An aspartate lies beside the catalytic histidine of basic phospholipase A2 1, a venom enzyme from Naja melanoleuca and the target of the antibody Fv examined here. All structures are computed rather than measured, and the effect of each substitution is inferred from how a model rates the predicted interface.

Target sequence: NLYQFKNMIHCTVPNRPWWHFANYGCYCGRGGKGTPVDDLDRCCQIHDKCYDEAEKISGCWPYIKTYTYESCQGTLTCKDGGKCAASVCDCDRVAANCFARATYNDKNYNIDFNARCQ

Starting Fv: VH: EVQLVESGGGLVQPGGSLRLSCAASGFTSNEYIDNWVRQAPGKGLEWVGQILSEPFGYTTHYAESVKGRFTISRDDSKNSLYLQMNSLKTEDTAVYYCARLVYTKLHISLYWGQGTTVTVSS VL: DIVMTQTPLSLSVTPGQPASISCKSSQSLEYGEGITFLNWVLQKPGQSPQRLIYEAFVRESGVPDRFSGSGSGTDFTLKISRVEAEDVGVYYCMQNLSYLTFGQGTKLEIK

Computed backbone of the complex, before any changes:
């Protein structure tokens, strides 16, 4: 669920609050079109597409589906065997690790979506 | 743009019944929780109850002060939320707001309607 | 039920001066690390409520930065660094960890 994803972000990016990723580029937190503005935005684009695939599973709602995972013990590890929980957890795990590797560019926070996300 | 519009308020005698409606428009998410919140004249905000959307299984919850008398329902085909109020008491006099908590990518957004007034008096 | 207690219940403030409103919850509003189910809601005269701050310290879009939230666990504070005439209304703390419950409200007036 979205709170589990926030916890994953905290584990992989402990020096930056989660809401810095809630309004970034064309894909992080909002939007869903245009060319990603940088590698961090591409992490979010991939996460959006991952959620789109998970939503094709019957009864699978990524924002509210609770999964099981191990957090902040070195490596994020998904523990579920169920198709929906495993898929959503994997989407979130990959994105959280992707955020940790990407450079955060302050200029790409809160961009003009209508002008730049064509 | 998203909008919530309440209707159905009015004057009713104690022991009577009234049905409130809340029409939702412009929302694209199916992951939300709808709440009724009321405000008695000159008083603060008081939660009345909630109904969860389809992904959450349509479950309902009520404040103790209304349990057994009020029923929350929805009609997804009309994008509408309802509050059926029975056995009304004078202390149910209030402005009634619908409020929607919408799950987004990283937080829960909150939207309010403009309110509809219910007056319970002899 | 989670009980929310606000202080003070009313404030009268000279324009340009700071204001501070305290809220206590009967149990912790924290979930995991860094997630807090505390909101600040403003109801201006004659208007519907509107949220100013969620998760204790995150401002809603369009809310001026003179509003700030702080606190953790059960103790929370809303501060307005410089009160303006448009800030008049009733401020509520609200928890959304278990259903919704509201503080009693703090009426802010301008001297």
């Amino acid at each position: 669920n979205l709170y589990q994803f926030k916890n994953m972000i905290h584990c992989t990016v402990p020096n930056r609050p989660w809401w810095h990723f809630a309004n970034y580029g064309c894909y992080c937190g909002r939007g869903g079109k245009g060319t990603p503005v940088d590698d961090l935005d591409r992490c979010c684009q991939i996460h959006d597409k991952c959620y789109d695939e998970a939503e094709k599973i019957s009864g699978c709602w990524p924002y509210i589906k609770t999964y099981t995972y191990e957090s902040c013990q070195g490596t994020l590890t998904c523990k579920d065997g169920g198709k929906c929980a495993a898929s959503v957890c994997d989407c979130d795990r990959v994105a959280a690790n992707c955020f940790a590797r990407a450079t955060y560019n302050d200029k790409n926070y809160n961009i003009d979506f209508n002008a730049r996300c064509q | 743009e998203v909008q919530l519009v309440e209707s159905g308020g009015g004057l009713v005698q104690p022991g009577g019944s009234l049905r409130l409606s809340c029409a939702a428009s412009g929302f694209t998410s199916n992951e939300y929780i709808d709440n009724w919140v009321r405000q008695a004249p000159g008083k603060g905000l008081e939660w009345v109850g909630q109904i969860l959307s389809e992904p959450f299984g349509y479950t309902t919850h009520y404040a103790e002060s209304v349990k057994g008398r009020f029923t929350i329902s929805r009609d997804d085909s009309k994008n509408s939320l309802y509050l059926q109020m029975n056995s009304l008491k004078t202390e149910d006099t209030a402005v009634y707001y619908c409020a929607r908590l919408v799950y987004t990518k990283l937080h829960i957004s909150l939207y309010w309607g403009q309110g509809t007034t219910v007056t319970v008096s002899s | 039920d989670i009980v929310m207690t606000q202080t003070p219940l009313s404030l009268s403030v000279t324009p340009g001066q700071p204001a501070s409103i305290s809220c206590k919850s009967s149990q912790s509003l924290e979930y995991g690390e860094g997630i807090t189910f505390l909101n600040w809601v403003l109801q201006k005269p004659g208007q519907s409520p509107q949220r100013l701050i969620y998760e204790a310290f995150v401002r809603e879009s369009g809310v001026p930065d003179r509003f700030s939230g702080s606190g953790s666990g059960t103790d929370f504070t809303l501060k307005i660094s410089r009160v303006e005439a448009e800030d008049v209304g009733v401020y509520y703390c609200m928890q959304n960890l278990s259903y919704l419950t509201f503080g009693q409200g703090t009426k802010l007036e301008i001297k």

Numbering is sequential along each chain, with no antibody scheme. Binder residues carry VH or VL, and unprefixed residues belong to the target. At the start, that aspartate, D48, forms a salt bridge with VH K105.

## Variant 1: VH S29D, VH N30K and VL I35S

Of the three residues replaced, VH S29 has no steady target contact, VH N30 rests against W61, and VL I35 against Y3. Predicted binding is greatly improved, and this variant becomes the running best.

VH D29 only grazes Y63, while VH K30 and VL S35 keep their predecessors' partners. Elsewhere, VH E31 gains contact with I64, and VH K105 with Y51. The loops may seat better, but no single substitution can take the credit.

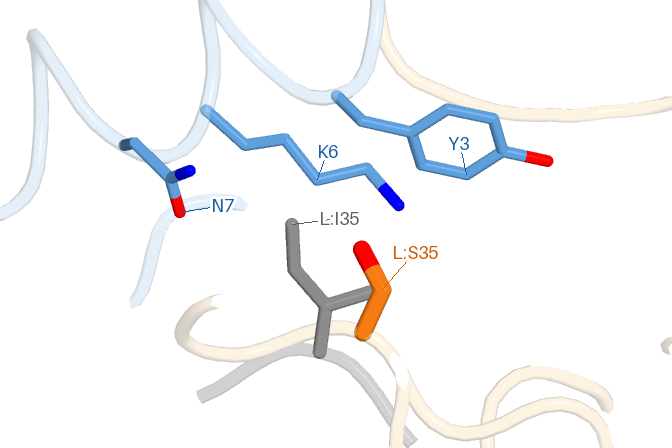
VL I35S is shown with the old side chain in gray, the new one in orange, and target Y3, K6 and N7 in blue. Here and below, any dashes link polar atoms that lie close in one sampled model; the text follows the consensus of the predictions, so the two can differ.

## Variant 2: VH T104Y, VH K105T and VH L106V

In CDR-H3, VH T104 brushes L2 and Y63. VH K105 pairs with D48, hydrogen-bonds to the Y27 backbone and touches G29, H47, Y51 and Y63. VH L106 occupies a pocket formed by F5, K6, I9, W18, F21 and A22. With all three replaced, predicted affinity falls, so the running best stands.

VH Y104 reaches R30, and VL S61 bonds to N110. However, VH T105 loses the salt bridge, though it bonds to the G29 backbone, and VH V106 retains only F5, W18 and A22. The shorter side chains probably lack reach, although their effects cannot be separated.

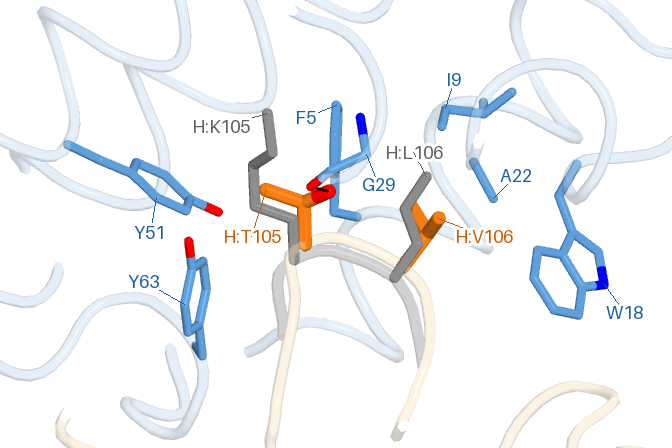
VH K105T and VH L106V appear with target F5, I9, W18, A22, G29, Y51 and Y63.

## Variant 3: VH L106W

Tryptophan replaces the pocket leucine, which also makes a backbone hydrogen bond to K6. Predicted binding is reduced, and leucine stays.

The indole keeps that bond and the hydrophobic contacts but no longer lies against K6. VH Y103 loses L2 and Y63, and VH E31 loses Y63. New links from VH D29 to R30 and from VH K105 to F5 and H47 do not compensate. The bulkier ring seems to displace its neighbours.

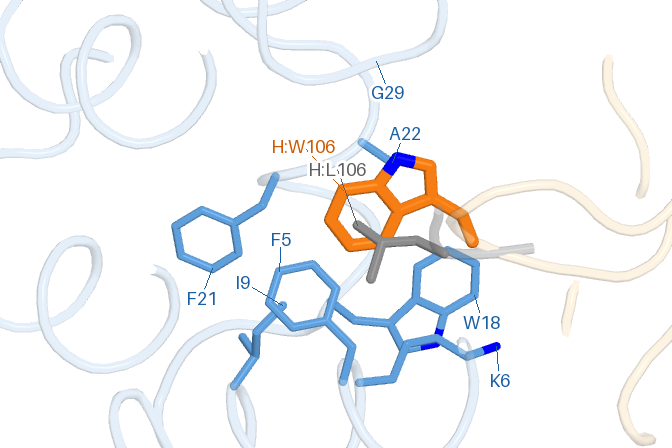
VH L106W is drawn among target F5, K6, I9, W18, F21 and A22.

## Variant 4: VH K30L

The lysine resting against W61 becomes leucine. Predicted binding is essentially unchanged, and the running best keeps lysine.

Leucine also touches W61, while VH K105 loses contact with Y51. The tryptophan apparently accepts a neutral neighbour as readily as a charged one.

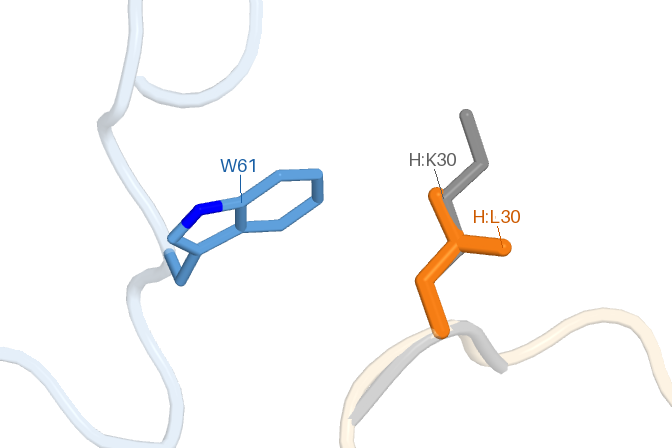
VH K30L is shown beside target W61.

## Variant 5: VL Y31H

Histidine replaces a CDR-L1 tyrosine that has no consistent target contact. Predicted affinity rises slightly, and the substitution is carried forward.

The histidine has no steady partner either, so the contacts do not explain this small gain.

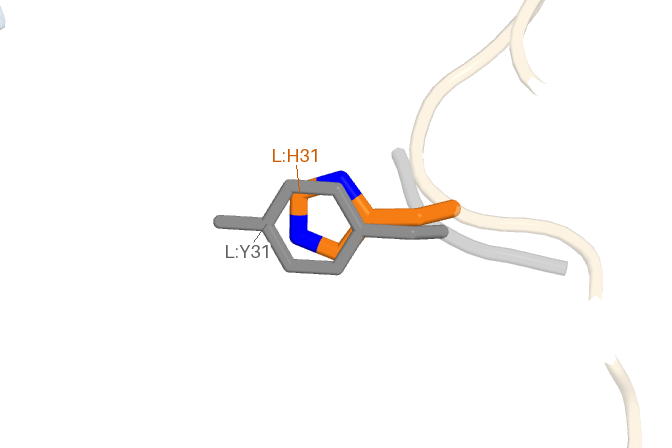
VL Y31H is shown with no target residue near enough to draw.

## Variant 6: VH L106Y

The leucine enclosed by F5, K6, I9, W18, F21 and A22 becomes tyrosine. Predicted affinity falls sharply, and the variant is set aside.

Tyrosine reaches G29 and hydrogen-bonds to the F21 backbone, but gives up packing against K6. VH K105 gains F5 and a bond to H47 while losing Y27 and G29, and VH Y103 loses Y63. As with tryptophan, a large ring appears to fit only by disturbing the rest of CDR-H3.

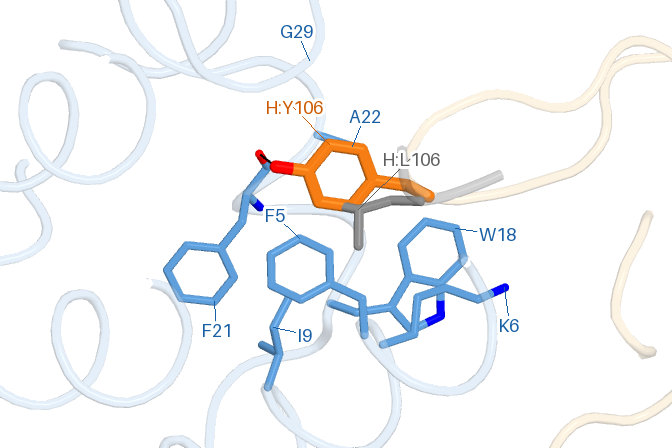
VH L106Y appears among target F5, K6, I9, W18, F21, A22 and G29.

## Variant 7: VH S109E

Glutamate replaces a CDR-H3 serine with no stable target partner. Predicted binding is improved, giving a new running best.

VH E109 lies against R30 and forms a salt bridge with it, and VH D29 now pairs with the same arginine. The longer, acidic side chain probably helps by reaching a positive charge that serine left unused.

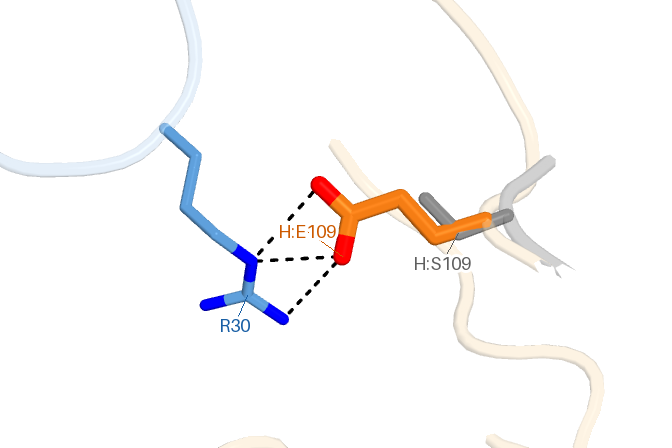
VH S109E is drawn with target R30.

## Variant 8: VH K30F

Phenylalanine takes the place of the lysine next to W61. This leaves predicted binding about unchanged, so lysine remains.

The ring keeps the W61 contact, VH E31 is no longer close to E55, and VH Y103 loses Y63. Lysine, leucine and phenylalanine fare alike, suggesting that this contact is chemically undemanding.

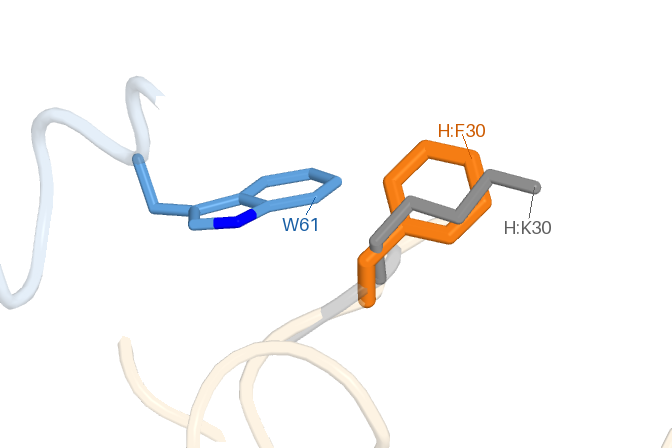
VH K30F appears next to target W61.

## Variant 9: VH E31W

VH E31 touches W61, Y63 and I64, and sits near the like charge of target E55. With tryptophan in its place, predicted binding is greatly reduced, and the running best stands.

Tryptophan hydrogen-bonds to E55 and touches W61, P62 and Y63, but not I64. VH K30 leaves W61 to pair with E55, the CDR-H2 contacts with W61 rearrange, and VH L106 loses its backbone bond to K6. These shifts probably outweigh any relief from charge repulsion.

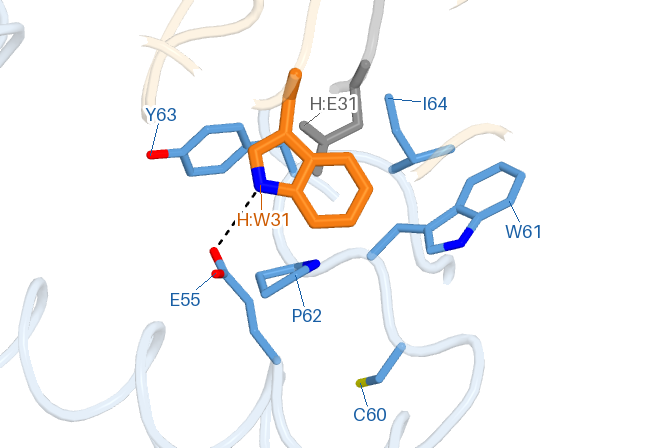
VH E31W is shown with target E55, W61, P62, Y63 and I64.

## Variant 10: VH E31R

Arginine replaces the same glutamate, reversing the charge beside E55, W61, Y63 and I64. Predicted affinity falls steeply, and glutamate is retained.

The modelled placement is too uncertain for contacts to be read. Both replacements here add bulk and remove a negative charge, and either change could matter against this basic target.

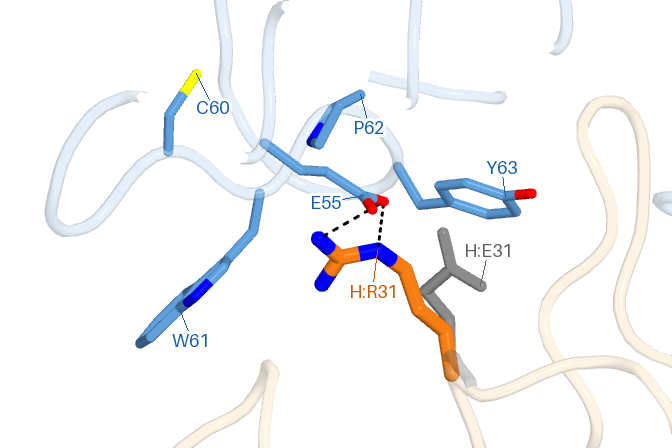
VH E31R is drawn near target E55, W61, P62 and Y63, with the old binder overlaid on the new pose.

## Variant 11: VL F37L

A phenylalanine that leans on Y3 becomes leucine. Predicted affinity rises, and the substitution joins the running best.

Leucine still meets Y3, and VL H31 now does too, although VH Y103 loses Y63. The smaller side chain may let CDR-L1 settle more closely around Y3.

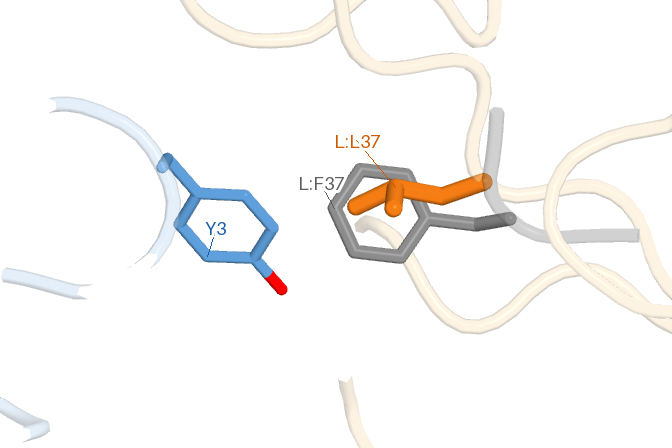
VL F37L is shown beside target Y3.

## Variant 12: VL H31K

Lysine replaces the histidine that now touches Y3. Predicted binding is effectively unchanged, and histidine is kept.

Lysine maintains the Y3 contact. VL V58 picks up W18 as VL Y54 releases it, and VH K30 loses W61. Either side chain seems able to supply the surface that Y3 needs.

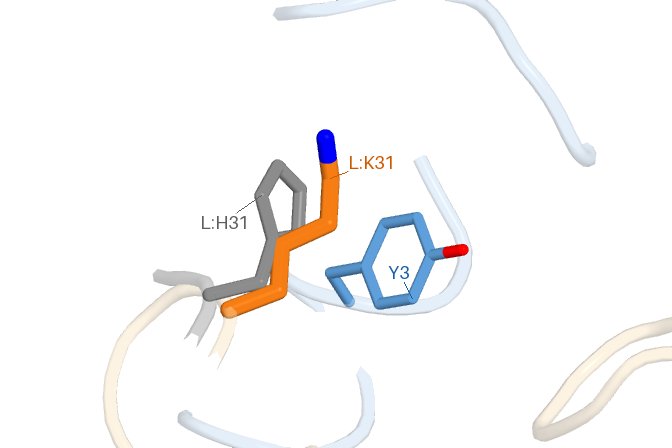
VL H31K appears with target Y3.

## Variant 13: VL E33H

VL E33 lies against N7 and hydrogen-bonds to N7, Y69 and S71. With histidine there, predicted affinity holds about level, and the running best is unaltered.

Histidine still touches N7 but makes none of those bonds, while VH Y103 regains Y63. The bonds may contribute little overall, as is common when water can satisfy the same groups.

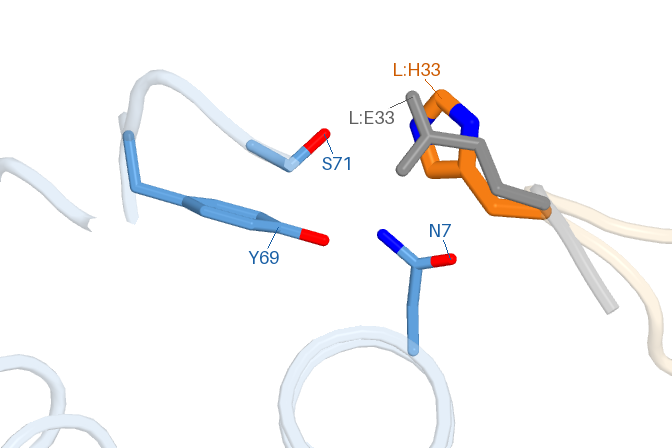
VL E33H is drawn with target N7, Y69 and S71.

## Variant 14: VL E55V

Valine replaces a glutamate that forms a salt bridge with K6 and touches W18. Predicted binding is roughly unchanged, so glutamate stays.

Valine keeps W18 but loses the salt bridge. Backbone bonds appear from VL E33 to N7 and from VL G34 to K6, while the one from VH L106 to K6 disappears. VL E33 also replaces VL L37 against Y3. Gains and losses plausibly cancel.

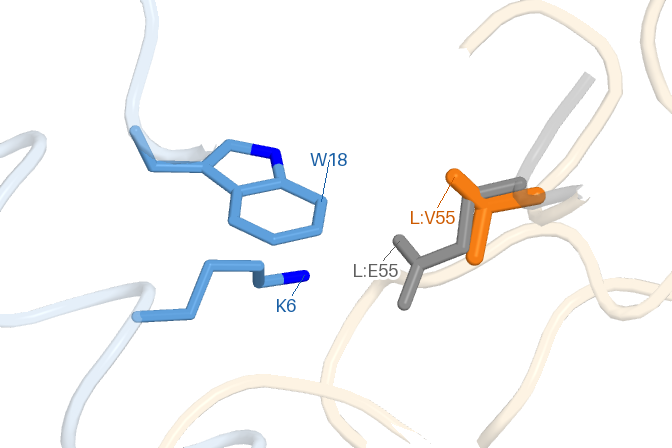
VL E55V is shown with target K6 and W18.

## The resulting design

The best design overall is variant 11, which carries S29D, N30K and S109E in VH, and Y31H, I35S and F37L in VL. Its predicted binding is greatly improved over the start, and its interface is modelled with confidence.

Final Fv: VH: EVQLVESGGGLVQPGGSLRLSCAASGFTDKEYIDNWVRQAPGKGLEWVGQILSEPFGYTTHYAESVKGRFTISRDDSKNSLYLQMNSLKTEDTAVYYCARLVYTKLHIELYWGQGTTVTVSS VL: DIVMTQTPLSLSVTPGQPASISCKSSQSLEHGEGSTLLNWVLQKPGQSPQRLIYEAFVRESGVPDRFSGSGSGTDFTLKISRVEAEDVGVYYCMQNLSYLTFGQGTKLEIK

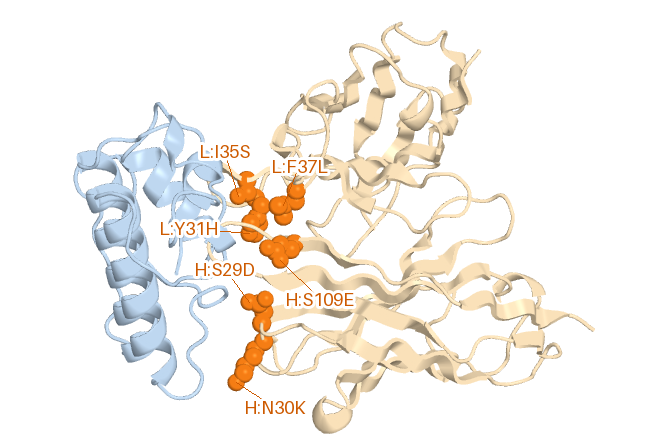
The whole complex shows the target in pale blue and the binder in pale orange, with side chains that differ from the start as orange spheres.

## What the predictions favor

The predictions favor an interface anchored by CDR-H3: lysine at VH 105 to reach D48, a medium-sized aliphatic leucine at VH 106 in the hydrophobic pocket, and glutamate at VH 109 to pair with R30 alongside VH D29. The case for that lysine is less direct, since it is never changed alone. Around this core, they favor glutamate at VH 31 against W61, Y63 and I64, and leucine over phenylalanine at VL 37 beside Y3.

VH 30, VL 31, VL 33 and VL 55 appear more tolerant. The changes to avoid, by these predictions, are large aromatics at VH 106, the combined CDR-H3 change that shortens VH 105 and VH 106, and tryptophan or arginine at VH 31, even where a change adds a hydrogen bond or removes an apparent repulsion.